User: The target is a chemotaxis protein from Alphaproteobacteria: MGHIPSVKIDAAPGELIDKITILEIKAERIDDAMKRANVTYELATLTNALNLAIETSEQISDLSDRLKAVNERLWETEDAIRECESRQDFGQVFIDLARSVYRLNDVRSDIKRSINMLLGARIIEEKSYSDY

The starting nanobody, numbered sequentially along its chain, is: EVQLVESGGGLVQPGGSLRLSCAASGFTSKIKTMGWFRQAPGQEREFVALIDLKVGVTDYSDSARGRFTISRDNAKNTVYLQMNSLKPEDTGVYFCAATNLPFGFREKDIHYWGQGTQVTVSS

Here is the predicted structure of the unmutated complex.
Amino acid sequence: MGHIPSVKIDAAPGELIDKITILEIKAERIDDAMKRANVTYELATLTNALNLAIETSEQISDLSDRLKAVNERLWETEDAIRECESRQDFGQVFIDLARSVYRLNDVRSDIKRSINMLLGARIIEEKSYSDY
Amino acid sequence: EVQLVESGGGLVQPGGSLRLSCAASGFTSKIKTMGWFRQAPGQEREFVALIDLKVGVTDYSDSARGRFTISRDNAKNTVYLQMNSLKPEDTGVYFCAATNLPFGFREKDIHYWGQGTQVTVSS
């Protein structure tokens, strides 16, 4: 018995790959085994759905690696901001960090758009649940 | 420059078990996914199982799911295929495969192939 094939997938693959990179970061950094298992399950579900919906390429590989790197930097920058918050330290370091978040999100958005443009003609929407 | 070396194939009775190993060597830092295909005589090579080398996400063909388990040695670029409840239909040459690409493990996506190891399930 195969998968129930009627999962509708968003037509914006850049959003899905972005979420996958974030889940990969979580799987690598979360210590709690149960939380990691939940993350890994979601990661497998989304990755397997993309395997069915897109044709991979060296360009997708490069864009995905770059997107993950930006999300890793965002993760680290947001941790540093929370550290400043805990000390109520809102000086120049805090300002530089906050501006970094803005700039990193611009890069993240540009990469997602590049993924979407590259894959636009190759995306396949899957329909609703069979036998229901 | 990447080499995949399989081991563990052999002759086993129906219902038996085998464990295949595949070691990757060379410039392996770009490999994203490893896995197994198999080919019975006169048939096309078919997907069996895969594992992501970063976080260990796995997937299986319908015929393998529930009976085969793919795993990875965290310290090595080595993957294993534990095959339980073997049937005569599982007979064939099992090939280790690897790709540098995300989101694809079709035969056309594979960058590196092993030489194959024979698995025979027979009384």

Model: All structures and binding outcomes here are computed, not measured.

User: True or false: the binder with aspartate 59 to asparagine and arginine 106 to histidine would outperform the starting design.

Model: False, the two are predicted to tie. Binder Asn59 rests against target Asn48 as the aspartate does, while His106 gives up the arginine's hydrogen bond to the backbone of target Asn51. Binder Lys54 gains a salt bridge to target Glu28, which may compensate. The starting design remains the running best.

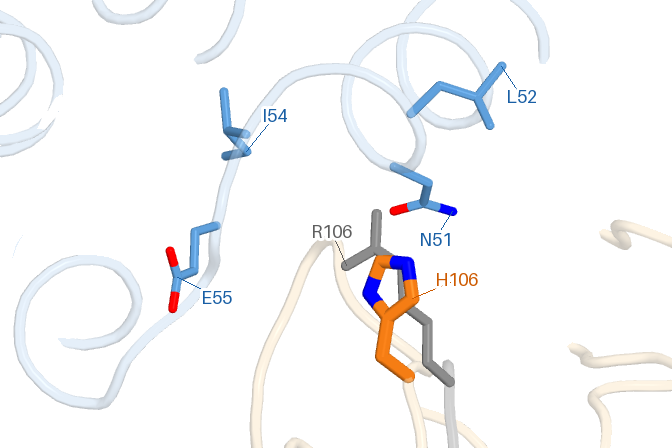
Arginine 106 to histidine near target Asn51 and Glu55, with the old side chain gray, the new one orange and target residues blue. Dashes in these pictures mark polar contacts in a single prediction; the discussion ignores those that don't recur across predictions.

User: Should valine 55 to lysine with proline 102 to arginine be considered a gain-of-binding design?

Model: Yes, it gains predicted binding. In the binder's CDR2 loop, Lys55 keeps the valine's contact with target Leu43 and adds a salt bridge to target Glu24. In CDR3, Arg102 retains the proline's backbone hydrogen bond to target Thr56, adds one to Ser61, and pairs with the target's Glu24 and Asp65. Matching these acidic helix residues plausibly outweighs repulsion from nearby target Lys68. Both mutations enter the running best.

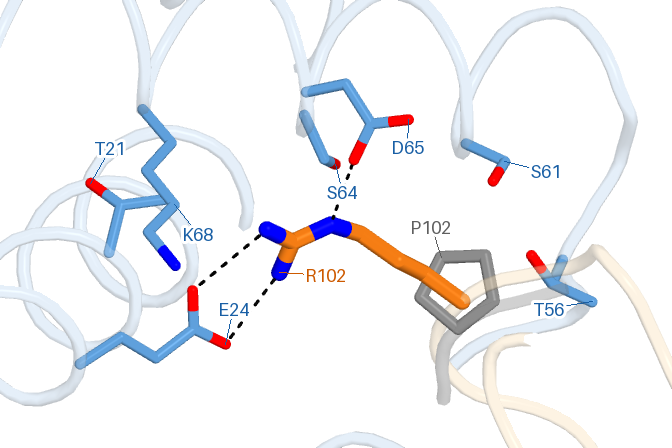
Proline 102 to arginine, with target Glu24, Ser61, Asp65 and Lys68.

User: Is the binder worse than the running best after asparagine 100 to arginine and phenylalanine 103 to tyrosine?

Model: Yes, it is predicted to bind far worse. Binder Arg100 gains a salt bridge to target Glu58. However, binder Phe103 lies against the target's Ile17, Ile20, Leu50 and Ile54, and tyrosine keeps only Ile17 and Leu50 of these. Its hydroxyl may suit that greasy patch poorly, though either mutation could be responsible.

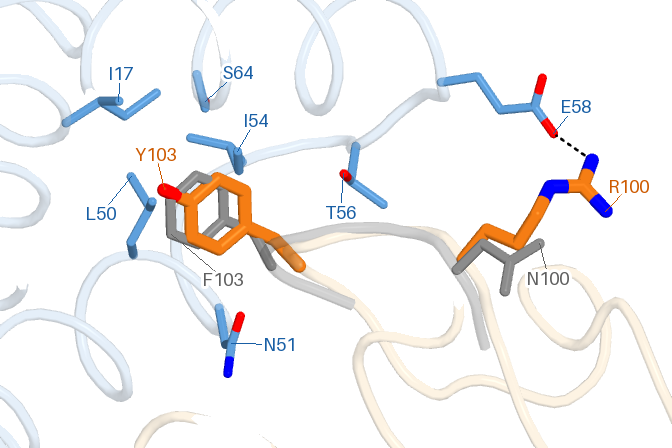
Phenylalanine 103 to tyrosine and asparagine 100 to arginine, with target Ile17, Leu50 and Glu58.

User: Can I order lysine 55 to valine with leucine 101 to phenylalanine without worrying about losing binding?

Model: Yes, binding is expected to hold steady. Binder Val55 loses the salt bridge but sits against target Glu24, Glu28 and Leu43. Binder Phe101 covers the same stretch as leucine, target Thr56 to Glu58. Neither mutation is carried forward.

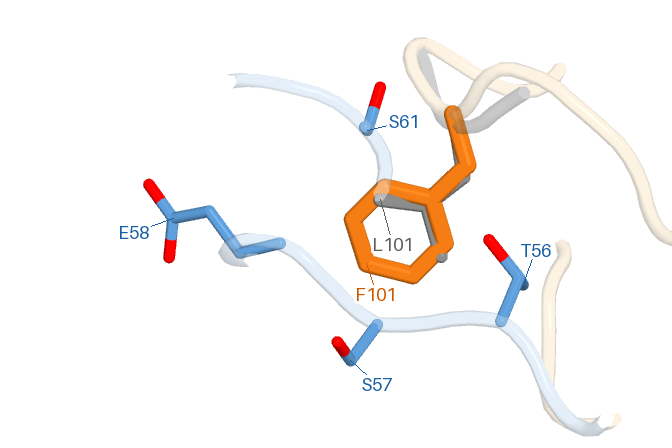
Leucine 101 to phenylalanine beside target Thr56, Ser57 and Glu58.

User: I'm tempted to drop threonine 58 to histidine with glycine 104 to alanine. Would that mean missing a better binder?

Model: No, drop it; predicted binding declines sharply. Binder position 58 loses its faint contact with target Asn48, and Ala104, like glycine, only grazes target Asn51 and Thr56. These contacts explain little, but binder Lys55 also loses its salt bridge, so the loops may be disturbed indirectly.

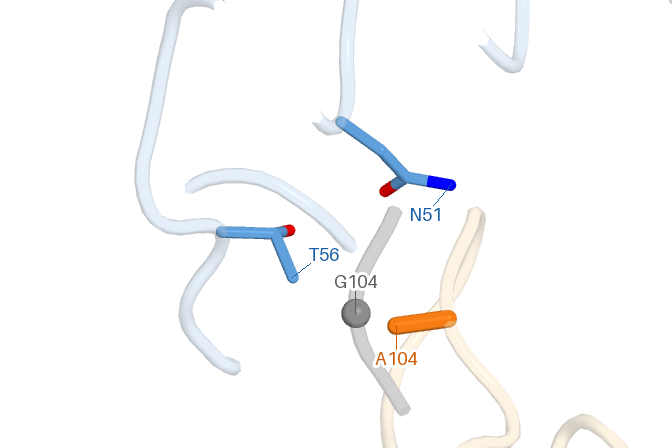
Glycine 104 to alanine near target Asn51 and Thr56.

User: Classify the effect of lysine 55 to arginine with leucine 101 to asparagine on binding as increased, decreased, or unchanged.

Model: Greatly decreased, by prediction. In the running best, Lys55 pairs with target Glu24 and Leu101 lies along target Thr56 to Glu58. The new design cannot be placed reliably on the target, so there are no new contacts to explain the loss.

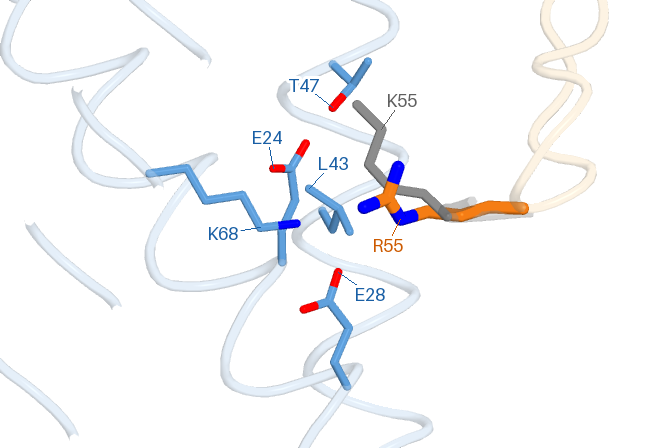
Lysine 55 to arginine, with target Glu24, Glu28 and Leu43.

User: True or false: leucine 101 to lysine with histidine 111 to lysine would outperform the running best.

Model: False, it is predicted to underperform by a wide margin. Target Glu58 loses both its packing against binder Leu101 and its hydrogen bond from binder His111, and neither lysine forms a salt bridge in exchange. Placing positive charge near an acid does not guarantee a pairing.

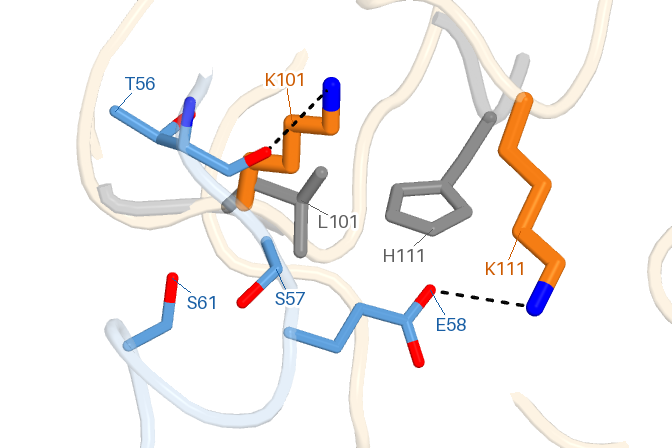
Leucine 101 to lysine and histidine 111 to lysine, with target Thr56, Ser57 and Glu58.

User: Should lysine 54 to arginine with phenylalanine 103 to tryptophan be considered a gain-of-binding design?

Model: No, it loses predicted binding. Binder Arg54 trades an unfavorable approach to target Lys68 for a salt bridge with target Asp65. But Trp103 exchanges target Ile54 for Ser64, and binder Lys55 loses target Glu24 and Leu43. The larger ring may seat the binder differently, although the arginine could also disturb its neighbor.

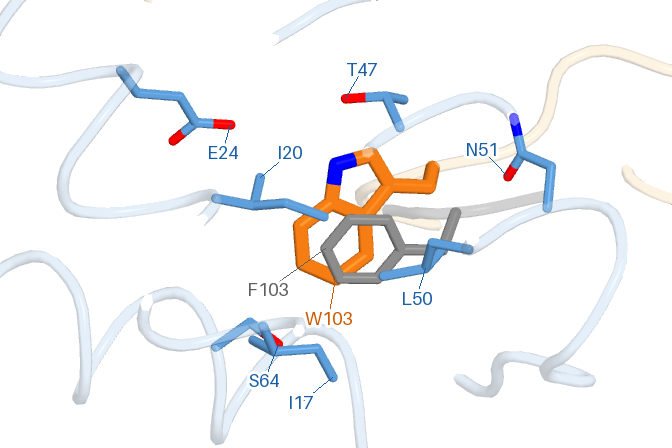
Phenylalanine 103 to tryptophan among target Ile17, Ile20, Leu50 and Ser64.

User: Is the binder worse than the running best after leucine 101 to asparagine and histidine 111 to lysine?

Model: Yes, its modelled binding is worse. Binder Asn101 replaces the leucine's packing with a hydrogen bond to target Thr56, and this time Lys111 does form a salt bridge with target Glu58. The new polar contacts apparently fail to repay the packing lost here and in CDR2, which lets go of target Leu43 at position 55 and target Ala44 at position 57.

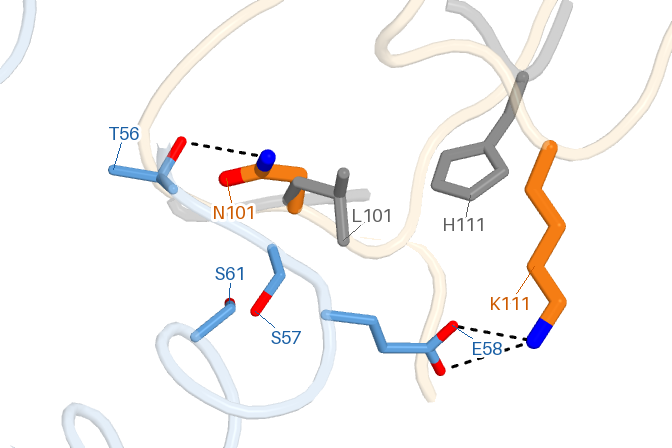
Leucine 101 to asparagine and histidine 111 to lysine, with target Thr56 and Glu58.

User: Can I order lysine 54 to arginine with glycine 104 to asparagine without worrying about losing binding?

Model: No, binding is expected to drop steeply. Binder Asn104 gains a hydrogen bond to target Asn51, but the whole binder shifts. Its Arg54 hardly reaches target Asp65, and its Lys55 loses target Glu24 and Leu43. Together with the alanine result, this suggests that position 104 needs glycine's small size or flexibility, though neither design isolates it.

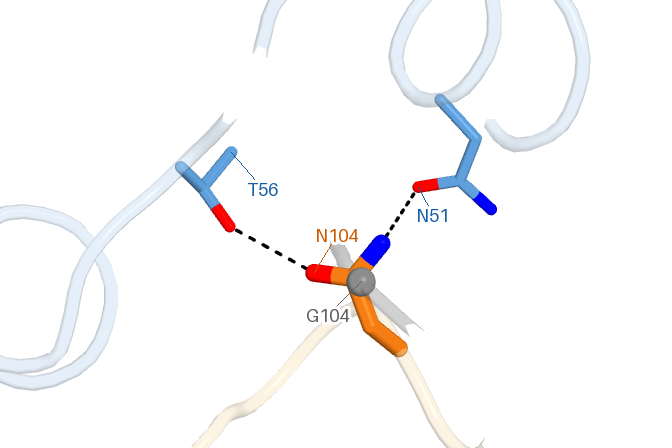
Glycine 104 to asparagine beside target Asn51 and Thr56.

User: I'm tempted to drop valine 57 to methionine with arginine 102 to threonine. Would I miss a better binder?

Model: No, drop it; computed binding falls a long way. Binder Met57 keeps target Ala44 and swaps Leu43 for Thr47. Binder Thr102 preserves the backbone hydrogen bonds but, being short and neutral, cannot make the salt bridges to target Glu24 and Asp65. That seems the likelier cause.

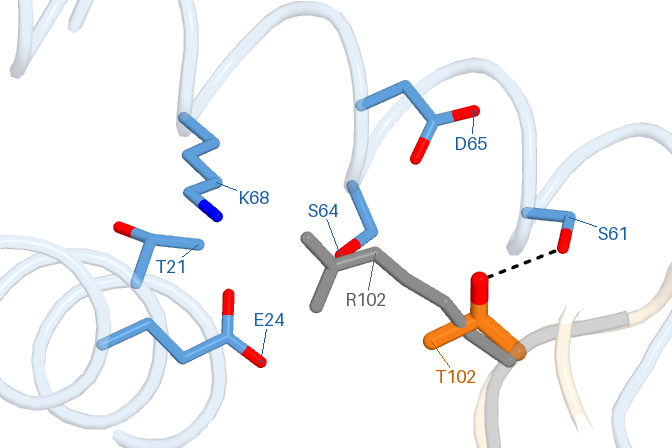
Arginine 102 to threonine, with target Glu24, Ser61 and Asp65.

User: Classify the effect of arginine 102 to leucine with arginine 106 to asparagine as increased, decreased, or unchanged binding.

Model: Decreased, and the predicted loss is large. No trustworthy arrangement of the complex emerges. Leucine cannot reproduce binder Arg102's salt bridges, which may matter, but the design also replaces Arg106, which leans on target Glu55.

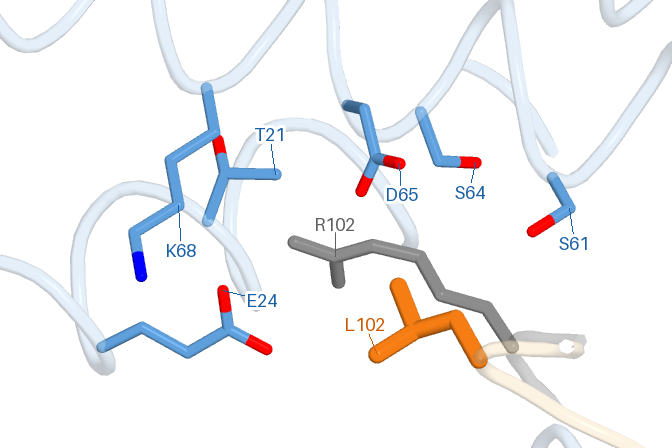
Arginine 102 to leucine, overlaid on the running best's pose, with target Glu24 and Asp65.

User: True or false: arginine 102 to histidine with phenylalanine 103 to tryptophan would outperform the running best.

Model: False, it is predicted to underperform. Binder His102 keeps the backbone hydrogen bonds but offers only a hydrogen bond to target Asp65 in place of the salt bridges. Binder Trp103 loses target Ile20 and Ile54 while reaching Ser64. Both charge pairing and hydrophobic fit may suffer.

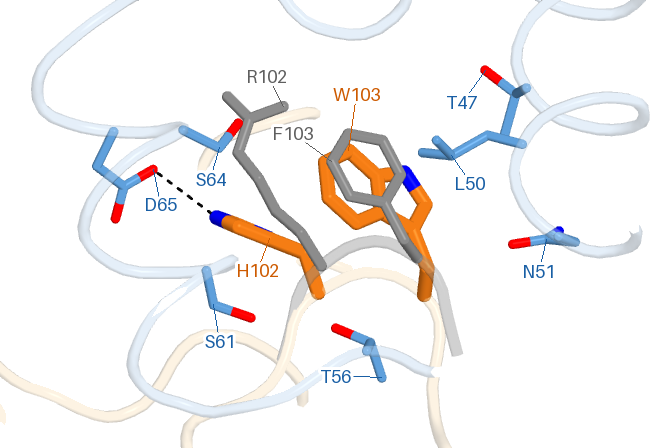
Phenylalanine 103 to tryptophan and arginine 102 to histidine, with target Leu50, Ser64 and Asp65.

User: Should leucine 101 to glutamine with phenylalanine 103 to leucine be considered a gain-of-binding design?

Model: No, it loses heavily in predicted binding. Its position on the target is too uncertain to read contacts from. A polar residue at binder position 101 and a smaller one at 103 may weaken the packing on both sides of Arg102.

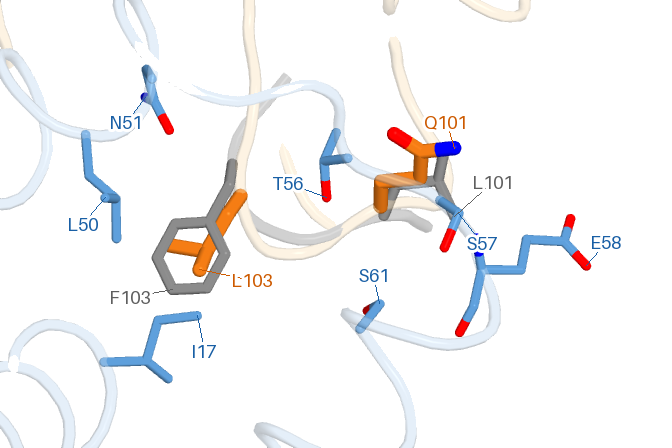
Phenylalanine 103 to leucine and leucine 101 to glutamine, with target Ile17, Leu50 and Thr56.

User: Is the binder worse than the running best after lysine 55 to valine and aspartate 109 to asparagine?

Model: No, it is predicted to bind better, and becomes the running best with both mutations. Binder Val55 gives up the salt bridge while contacting target Glu24, Glu28 and Leu43, and binder Arg106 regains its hydrogen bond to the backbone of target Asn51. Binder Asn109, like the aspartate, only brushes target Thr56, so its contacts do not explain the gain. Removing a negative charge near an acidic surface may help. The earlier tie involving Val55 fits that idea, but that design also changes position 101.

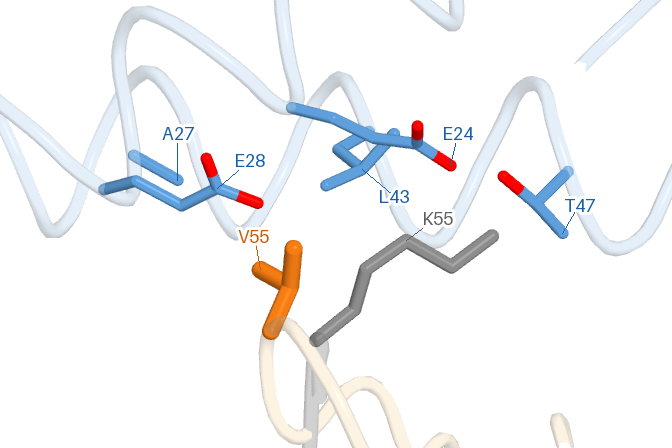
Lysine 55 to valine, with target Glu24, Glu28 and Leu43.

User: Can I order leucine 101 to asparagine with phenylalanine 103 to methionine without worrying about losing binding?

Model: No, predicted binding drops severely, and no dependable pose is found. In the running best, Leu101 spans target Thr56 to Glu58 plus Ser61, and Phe103 covers the hydrophobic patch plus target Thr47. A short amide and a flexible methionine probably cannot reproduce that fit.

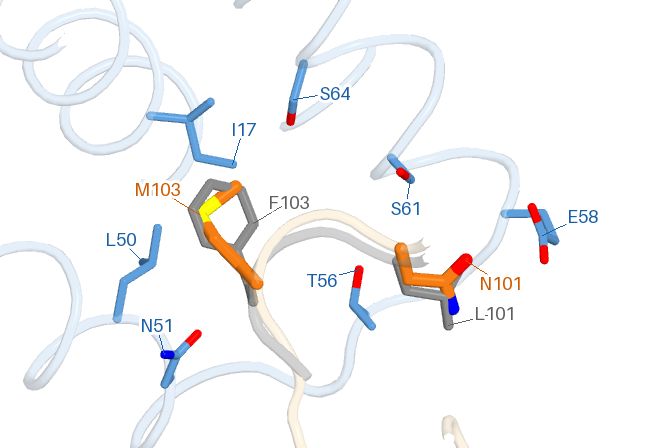
Phenylalanine 103 to methionine and leucine 101 to asparagine, with target Ile17, Leu50 and Glu58.

User: I'm tempted to drop valine 57 to tyrosine with leucine 101 to phenylalanine. Would I miss a better binder?

Model: No, drop it; modelled binding declines. Binder Tyr57 keeps target Leu43 and Ala44 and adds Thr47, while binder Phe101 loses target Ser61. Since Phe101 appears in an earlier tie, the bulky tyrosine is a reasonable suspect, but the contacts do not settle it.

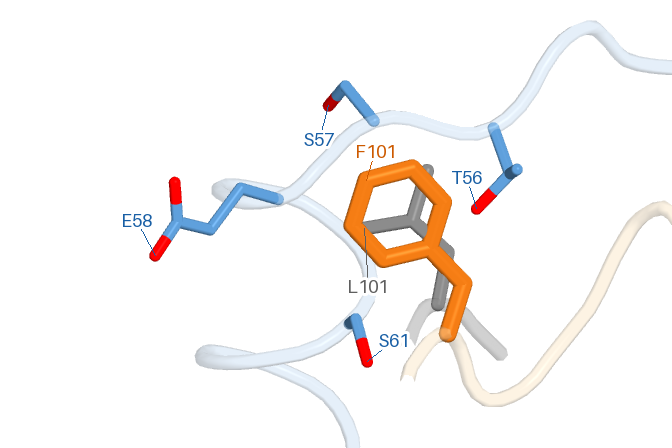
Leucine 101 to phenylalanine, with target Thr56, Glu58 and Ser61.

User: Which design is best overall, and what does this target want from a binder?

Model: The best design carries proline 102 to arginine and aspartate 109 to asparagine, with position 55 back at its original valine: EVQLVESGGGLVQPGGSLRLSCAASGFTSKIKTMGWFRQAPGQEREFVALIDLKVGVTDYSDSARGRFTISRDNAKNTVYLQMNSLKPEDTGVYFCAATNLRFGFREKNIHYWGQGTQVTVSS

It is predicted to bind far better than the starting design, with moderate confidence in the modelled interface.

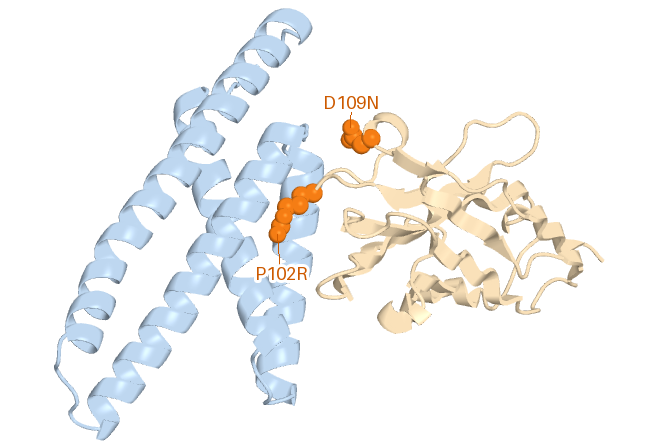
The final complex, with the target pale blue, the binder pale orange and side chains that differ from the start as orange spheres.

The predictions favor an interface centered on CDR3. Binder position 101 suits a hydrophobic side chain such as leucine, lying along target Thr56 to Glu58. Position 102 suits arginine, long and positive enough to pair with target Glu24 and Asp65. Position 103 suits phenylalanine, set against target Ile17, Ile20, Leu50 and Ile54.

Around that core, they favor keeping the binder's Gly104, a neutral Asn109, and compact valines at 55 and 57 against target Leu43, although lysine is tolerated at 55. Binder Lys32 and Lys108 supply salt bridges to target Asp65 and Glu55, respectively.

Because the mutations come in pairs, each preference is an inference. With that caution, the predictions argue against polar residues at binder position 101, replacing Arg102 or Phe103, adding a side chain at 104 or bulk at 57, and gaining a polar contact at the cost of existing packing.